Designing a minibinder for a Clostridium recombinase domain

The target is a resolvase/invertase-type recombinase catalytic domain-containing protein from Clostridium.

Target sequence: MKILKSLKDKKLGVYLRKESPAENIITGYGRLQWLKYELEEYKGDKKFFIDRSNEDTNLNFLIKAIKSKEIEAVLIWTLDDIDLNLINSLWVTCFMNEIQLISFYEGVIETKDIINTYTGQFSITR

Starting binder sequence: MLEGLSREEKFEYIRERHREERAKRHAPVVALAKKHGLSFEEFEKGLRAVKNYYKAKGDEETAYRMTLSLLMGFIQLLRRLLEQ

Modelled complex:
Amino acid sequence: MKILKSLKDKKLGVYLRKESPAENIITGYGRLQWLKYELEEYKGDKKFFIDRSNEDTNLNFLIKAIKSKEIEAVLIWTLDDIDLNLINSLWVTCFMNEIQLISFYEGVIETKDIINTYTGQFSITR
Amino acid sequence: MLEGLSREEKFEYIRERHREERAKRHAPVVALAKKHGLSFEEFEKGLRAVKNYYKAKGDEETAYRMTLSLLMGFIQLLRRLLEQ
Repeated sequence: MKILKSLKDKKLGVYLRKESPAENIITGYGRLQWLKYELEEYKGDKKFFIDRSNEDTNLNFLIKAIKSKEIEAVLIWTLDDIDLNLINSLWVTCFMNEIQLISFYEGVIETKDIINTYTGQFSITR
Repeated sequence: MLEGLSREEKFEYIRERHREERAKRHAPVVALAKKHGLSFEEFEKGLRAVKNYYKAKGDEETAYRMTLSLLMGFIQLLRRLLEQ
């Protein structure tokens, strides 16, 4: 991902949720393996925050690490991984601390992407 | 499906389909915002101004709460418009 070069040597927090067996069969790789490949040439410190299905413990650790300035940029797998109740906390925390939130799938996350995630769920649930 | 593609090619195809599906899913909301003269870019500028105002006063708690409140308020406005 070319955007990772723009981060230079920032302390990177990497968040992912463990992939489903079905996803693993389709892609042939785990999410962690892919992100490690994409980050092979990244020059800054990296800290991985990994949750299993139906857990948010490490996402909350990431949010705390952002607030304590231990993390200076954030890479996630996809916005669709993050429970709707926690998307606000993550994004607002990044916004407040003026750090980039980047998604492997969606690219650089802007306010419109957060809004669209919420309102896309309105369309599904109706 | 993805037969004959390398694993890297399969993943890039899946990423591209994900972006397309996400864009299709959100197109009605984008169109609605445009119809009602609502700009995501201008809203974000407003959020940043409010955040910067309260942070400059040393009131990070209010900056956080106002940012969240304005974000959720905008989302609920869009929800109401969709329900019409």

Every structure and binding outcome described here is a computed prediction, and none has been measured.

1. Is the E8I/H26A/M72L/E83W variant expected to keep, gain or lose binding to the target? It is likely to lose binding. On binder helix 1, I8 finds a contact with target W34, but A26 gives up the histidine's hydrogen bond to the backbone of target N116. On helix 3, L72 only grazes target Y118, where methionine packed, and W83 trades a salt bridge with target R126 for packing on F122. The new hydrophobic contacts may not repay the lost polar ones, though no single change can be blamed.

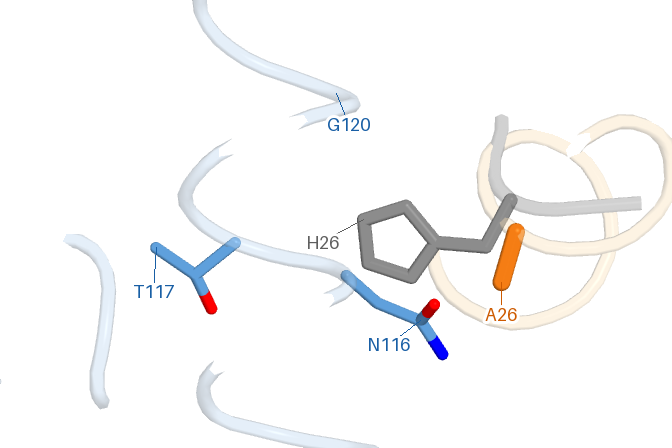
H26A is shown beside target N116, T117 and G120, with the old side chain in gray, the new one in orange and target residues in blue. Dashes in these pictures mark polar contacts in a single prediction; the discussion ignores those that don't recur across predictions.

2. Gain, loss or no change in predicted binding from F40T/A63V/T67F/M72I? A large loss. In the working design, F40 on helix 2 rests against target K112 and I115, while helix 3 sets A63 against target M96, T67 against V92 and F95, and M72 against Y118. The variant cannot be placed reliably, so its contacts are unknown. Shrinking residue 40 while enlarging 63 and 67 could leave a gap in one place and crowding in another.

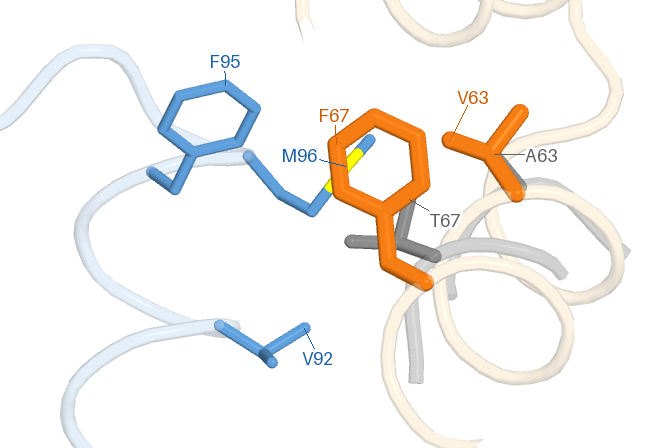
T67F and A63V are shown with target V92, F95 and M96.

3. Should V29I/L47F/R48Q/I75Y be considered a predicted downgrade from the working design? Yes, a downgrade. I29 on helix 1 adds target N116 to its contacts, and F47 on helix 2 adds T111, while Q48 nearly loses touch with F95. On helix 3, Y75 hydrogen-bonds to target N88 and reaches I114 but leaves F122. Binder H18 and R22 also lose hydrogen bonds to target E106 and the D113 backbone, so the bulkier side chains may be shifting the fit.

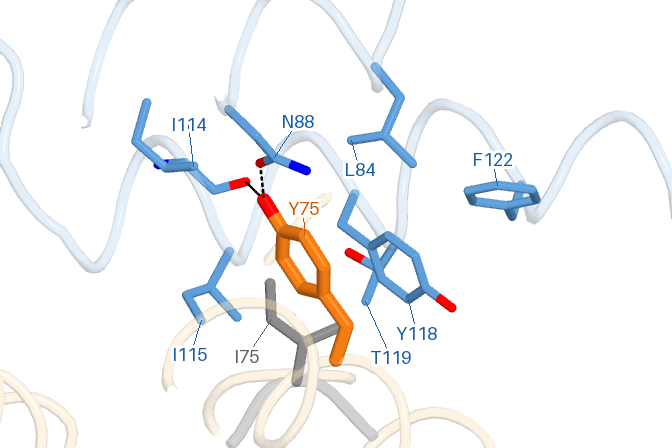
I75Y is shown among target L84, N88, I114, I115, Y118, T119 and F122.

4. Is F40Y likely to keep, gain or lose binding? It is expected to gain. This helix 2 ring still packs against target K112 and I115, and tyrosine adds both packing and a hydrogen bond with N116. Contacts shift elsewhere, including the loss of binder H26's bond to the N116 backbone. The likeliest reason for the gain is that tyrosine preserves the aromatic surface while offering a hydroxyl to a polar neighbor. F40Y joins the working design.

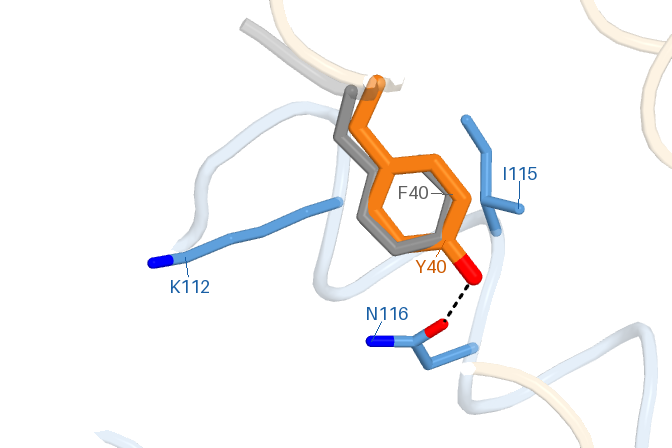
F40Y is shown with target K112, I115 and N116.

5. Does the prediction for R7P/H18R/H26F/E60D show a gain, a loss or no change? A loss. On helix 1, P7 keeps target W34 and exchanges Y37 for Y29. R18 drops the histidine's hydrogen bond to target E106 in favor of a hydrogen bond to T78 and a salt bridge with D80. F26 packs on target N116 and T117 as histidine did, and residue 60 on helix 3 stays at the fringe of target M96. The rerouted bonds at 18 are a possible cause, but this step cannot separate the changes.

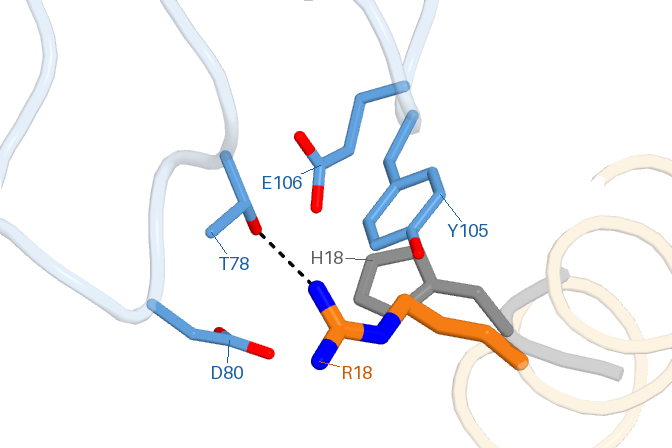
H18R is shown with target T78, D80, Y105 and E106.

6. Would E44I be a downgrade in predicted binding? No, it is essentially a lateral move. Glutamate and isoleucine both pack against target T111 from helix 2. Nearby, binder K51 loses its hydrogen bond to the backbone of target F95, while binder H26 gains one to T117. The negative charge at 44 appears dispensable, but a hydrophobic replacement brings no advantage, and E44 stays.

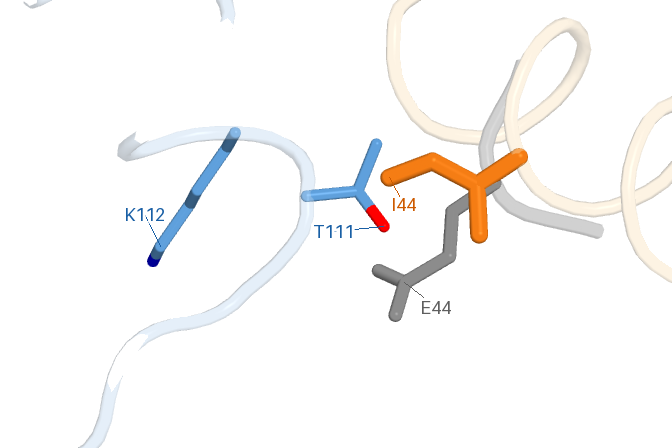
E44I is shown with target T111 and K112.

7. Is F11L/Y40V/L78V/R79F expected to keep, gain or lose binding? It is likely to lose a great deal. L11 on helix 1 keeps target W34 and F104 but no longer reaches E38. V40 loses all contact with target N116, including the hydrogen bond gained in step 4. On helix 3, V78 pulls back from target T119, and F79 packs on Y118 and F122 but cannot make the arginine's hydrogen bond to the Y118 backbone. Shorter side chains and lost hydrogen bonds plausibly add up.

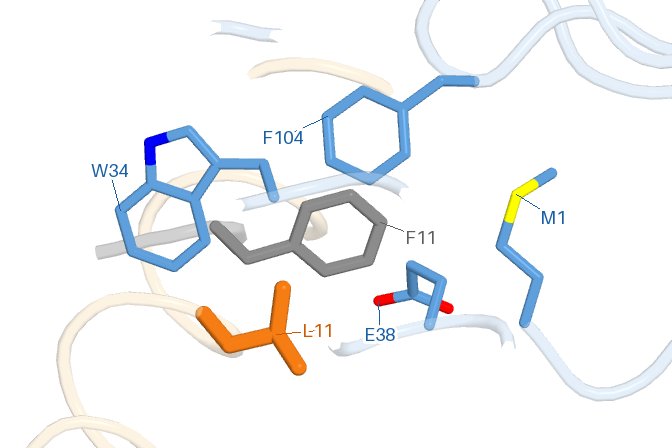
F11L is shown with target M1, W34, E38 and F104.

8. Gain, loss or no change in modelled binding from R25K? Essentially no change. Arginine at this helix 1 position forms a salt bridge with target D80, whereas lysine, despite having the same charge, makes no lasting contact with the target. The bridge therefore seems to contribute little, as is common for ion pairs open to water. The working design stays as it is.

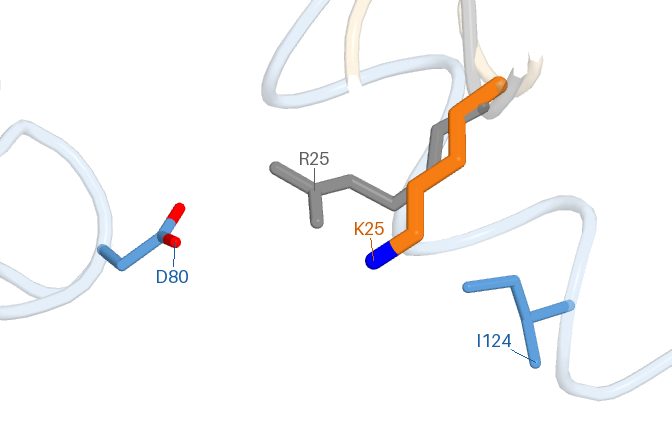
R25K is shown with target D80 and I124.

9. Is R7P/K10R/F11I/R25H predicted to be a downgrade? No, an upgrade. All the changes lie on helix 1. P7 packs against target Y29 and W34, and R10 exchanges the lysine's packing on W34 for a hydrogen bond to the backbone of target I26. I11 keeps target W34 and F104, leaves E38 and picks up T27 and W77, while H25 gives up the D80 salt bridge. Binder R15 and R19 also gain contacts with target Y105. The helix may sit better against this aromatic patch, though the credit belongs to the set, which is carried forward whole.

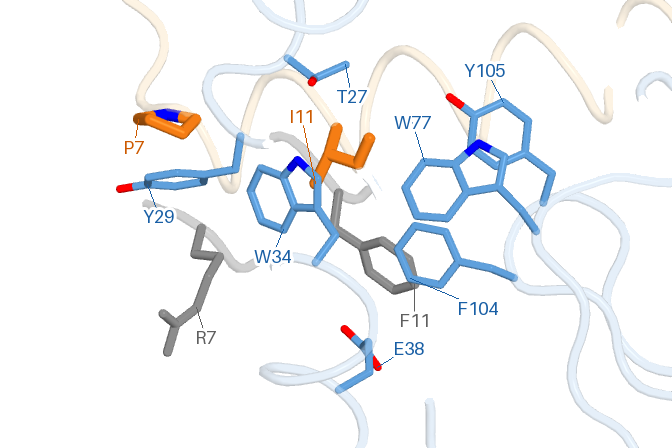
F11I and R7P are shown with target T27, Y29, W34, E38, W77, F104 and Y105.

10. Should A63V/Y64F/I75Y/R79L keep, gain or lose predicted binding? It is likely to lose heavily. Along helix 3, V63 still meets target M96, but F64 retains only V92 and lets M96 go. Y75 loses the isoleucine's packing on target I115 and Y118, and L79 loses the arginine's hydrogen bond to the Y118 backbone along with its packing on T119 and F122. With neither holding on to the target, the far end of helix 3 appears to have come loose.

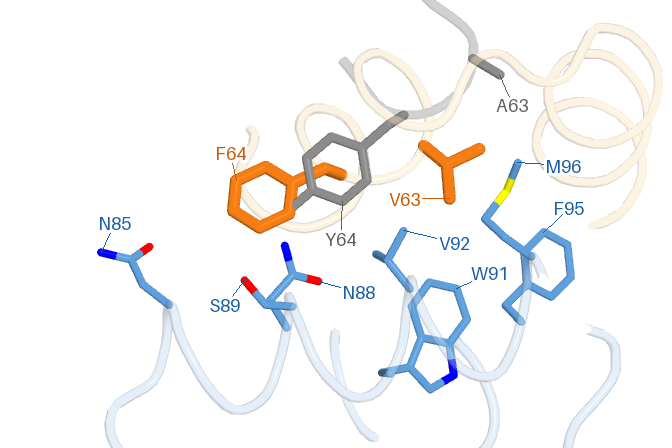
Y64F and A63V are shown near target N88, V92, F95 and M96, with the old binder laid onto the new pose.

11. Is a gain, a loss or no change expected from H18R alone? A loss. Histidine on helix 1 packs against target Y105 and E106 and hydrogen-bonds to E106. Arginine keeps Y105 but turns to a salt bridge with target D80, and binder R22 forms one there too. These bridges do not seem to make up for the compact histidine's fit against E106. The same change may thus have contributed to the loss in step 5.

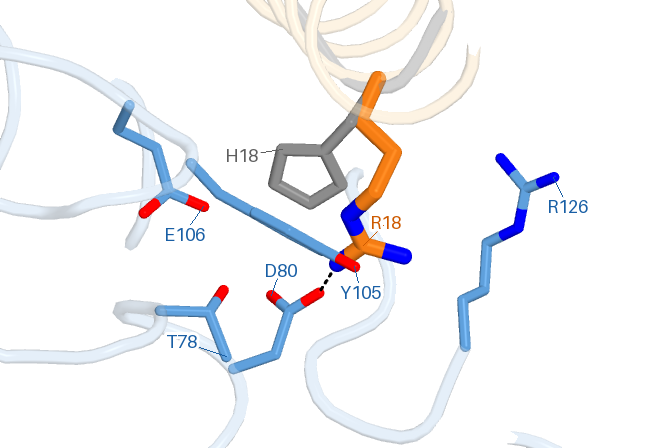
H18R is shown with target T78, D80, Y105, E106 and R126.

12. Does R15K/L47M/R48K/L71M count as a predicted downgrade? Yes, a severe one. In the working design, R15 on helix 1 hydrogen-bonds to the backbone of target F104 and packs on F104 and Y105. L47 and R48 on helix 2 lie against target F95, and L71 on helix 3 fits among W91, I114 and I115. No dependable bound arrangement emerges for the variant, so contacts cannot identify the cause. Each change preserves charge or hydrophobicity, which suggests that exact shape matters somewhere in this set.

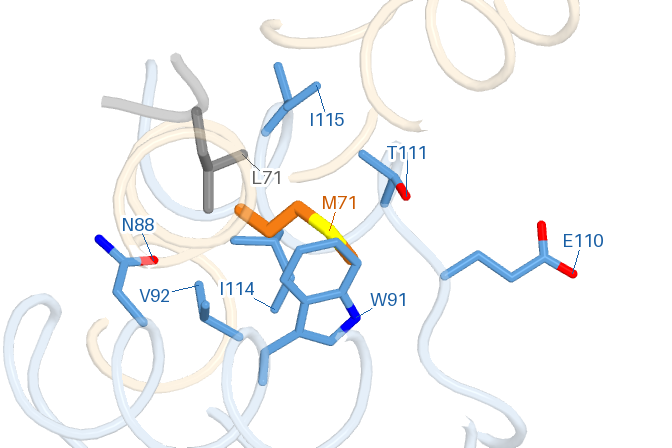
L71M is shown near target W91, I114 and I115, with the variant laid onto the earlier design's pose.

13. Is P7R/I11F/Y40H/K51M expected to keep, gain or lose binding? It is likely to lose by a wide margin. Back on helix 1, R7 hydrogen-bonds to target Y29, while F11 lacks the isoleucine's contact with T27. On helix 2, H40 keeps the hydrogen bond to target N116. M51 still packs on target F95 and M96 but forfeits the lysine's salt bridge with E98 and hydrogen bond to the F95 backbone. Losing that charged tip and undoing part of step 9 are both plausible causes.

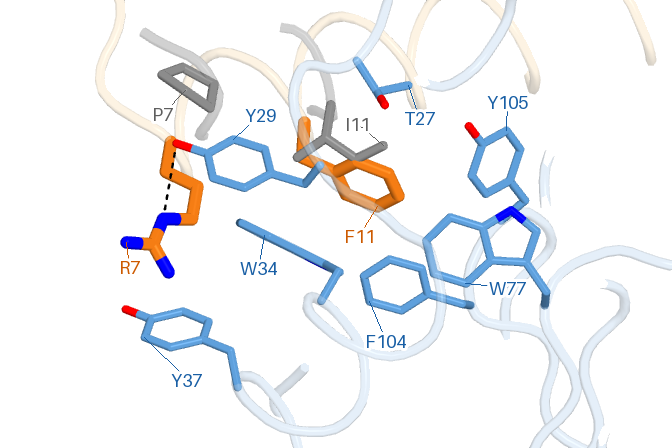
I11F and P7R are shown with target T27, Y29, W34, Y37, W77, F104 and Y105.

14. Gain, loss or no change in computed binding from R48Q? No real change. Glutamine packs against target F95 from helix 2, as arginine does, so the contact seems to need no positive charge. This also makes R48Q a less likely cause of the loss in step 3. The working design retains R48.

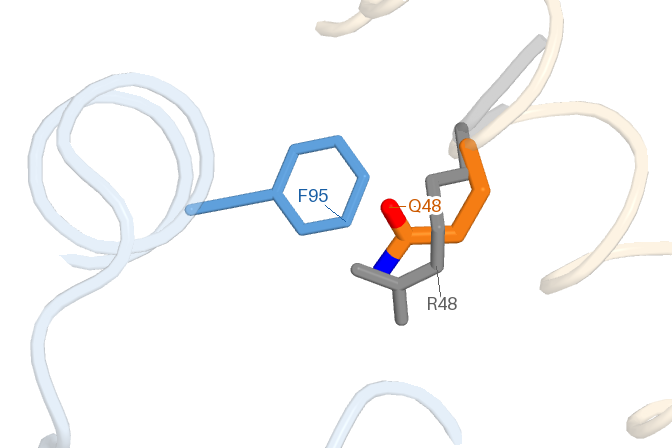
R48Q is shown with target F95.

15. Should L2F be considered a downgrade in expected binding? No, it is about level. Leucine in the binder's N-terminal loop only brushes target I26, and the larger phenylalanine packs against it. A contact made from a potentially mobile chain end may be worth little, and the change is not kept.

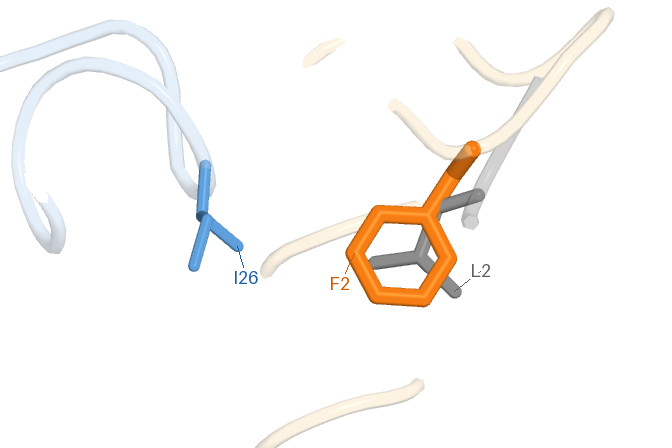
L2F is shown with target I26.

16. Is E44D/L47V/L71N/E83K likely to keep, gain or lose binding? A steep loss is predicted. In the working design, E44 on helix 2 hydrogen-bonds to target T111 and L47 packs on F95. On helix 3, L71 contacts target W91, I114 and I115, while E83 has no regular partner. The variant's position on the target is too uncertain to assign contacts. A polar asparagine in the hydrophobic site at 71 is a reasonable suspect, as is the shorter reach at 44 and 47.

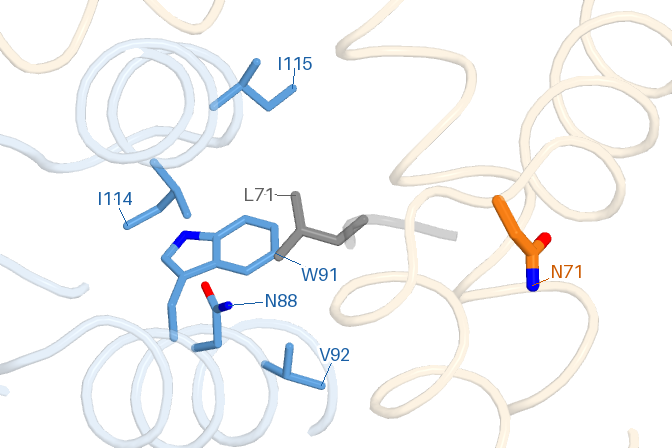
L71N is shown with target N88, W91, V92, I114 and I115, with the variant laid onto the earlier design's pose.

17. Does E8I/I11A/R15M/L82Q bring a predicted gain, a loss or no change? A large loss. Before the changes, helix 1 sets E8 against target W34, I11 against T27, W34, W77 and F104, and R15 against F104 and Y105. L82 on helix 3 is only marginally in contact with target T119. The variant has no trustworthy placement, but alanine would fill much less of the aromatic patch, and methionine cannot replace the arginine's hydrogen bond to the F104 backbone. Either could loosen helix 1.

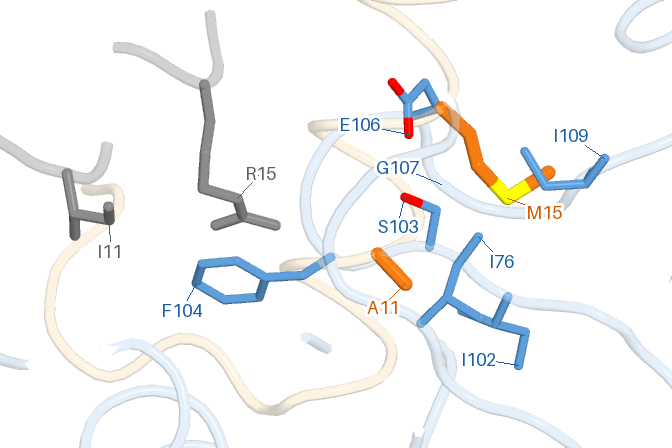
I11A and R15M are shown near target I102, S103, F104 and E106, with the variant laid onto the earlier design's pose.

18. Would R19I be a predicted downgrade from the working design? Yes, a downgrade. Arginine reaches from helix 1 to hydrogen-bond with the backbone of target Y105, whereas the shorter, nonpolar isoleucine scarcely reaches that residue. Binder H18, E21 and R22 gain packing on target F122, and H26 loses T117. The new packing apparently fails to compensate, which points to a need for a long hydrogen-bond donor at 19.

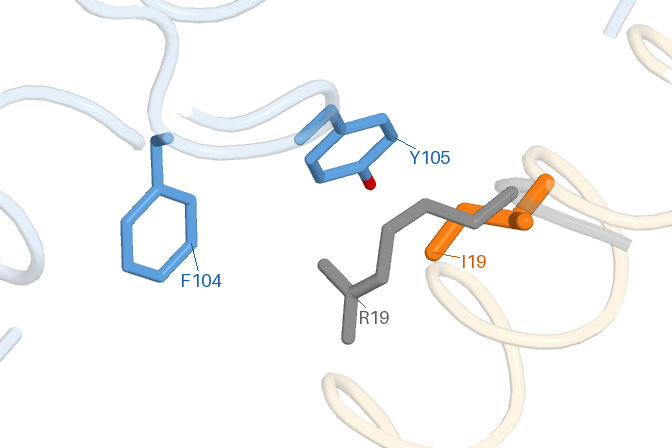
R19I is shown with target F104 and Y105.

19. Is T67I expected to keep, gain or lose binding? It is likely to keep it. Both side chains are beta-branched, and both pack against target V92 and F95 from helix 3. Binder E60 gains contact with target M96, while L71 loses I115. The site seems to accept a modest branched residue with or without a hydroxyl, and T67 stays.

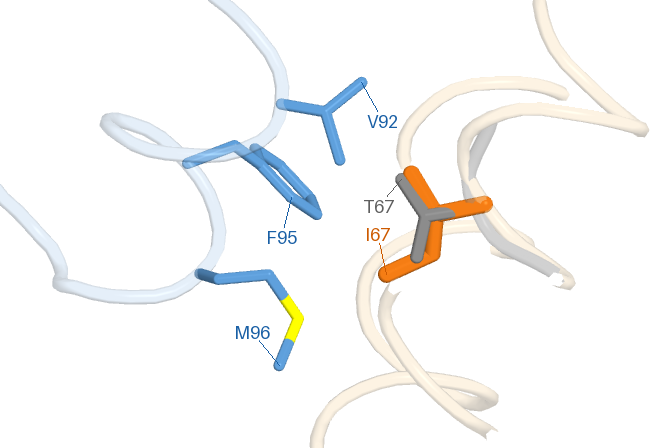
T67I is shown with target V92, F95 and M96.

The best design overall is the working design from step 9, which combines F40Y with R7P/K10R/F11I/R25H. It is predicted to bind far better than the starting design, and its interface is modelled with confidence.

Final binder sequence: MLEGLSPEERIEYIRERHREERAKHHAPVVALAKKHGLSYEEFEKGLRAVKNYYKAKGDEETAYRMTLSLLMGFIQLLRRLLEQ

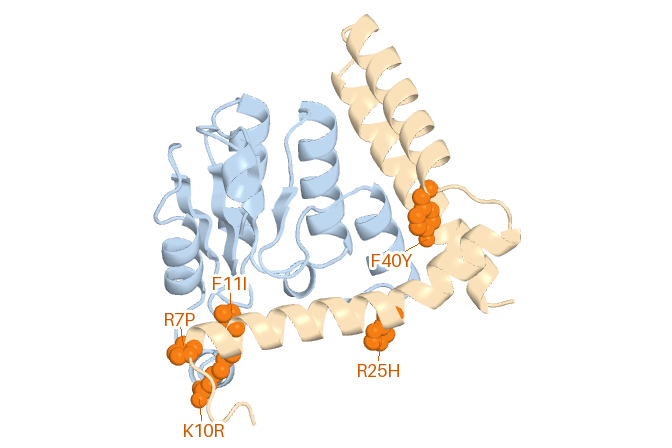
The whole final complex is shown with the target in pale blue, the binder in pale orange and the side chains that differ from the start as orange spheres.

On helix 1, the predictions favor a binder that covers the target's aromatic patch of Y29, W34, W77 and F104, with P7 and I11 supported as part of a group that includes R10. Beside that patch, they favor side chains that hydrogen-bond to the target's F104 to E106 stretch: arginine at 15, arginine at 19 and histidine at 18. The last two have direct support from single changes.

On helix 2, the clearest preference is tyrosine at 40, whose ring packs on target K112 while it hydrogen-bonds to N116. Binder L47 and K51 cover target F95, with the lysine also pairing with E98. On helix 3, the favored design sets A63, Y64 and T67 against target V92, F95 and M96, fits L71 and I75 into the hydrophobic surface around W91, I115 and Y118, and bonds R79 to the Y118 backbone. Apart from 40 and 67, the evidence for these positions comes from contacts and combined changes.

The predictions tolerate the individual changes tried at binder positions 2, 25, 44, 48 and 67, without rewarding them. They argue against trading H18's contact with target E106 for a salt bridge with D80, and against removing R19's backbone hydrogen bond. More tentatively, they disfavor small residues at 11 and 40, tyrosine at 75, replacing the leucines at 47 and 71, and stripping the hydrogen-bonding tips from R15, K51 and R79.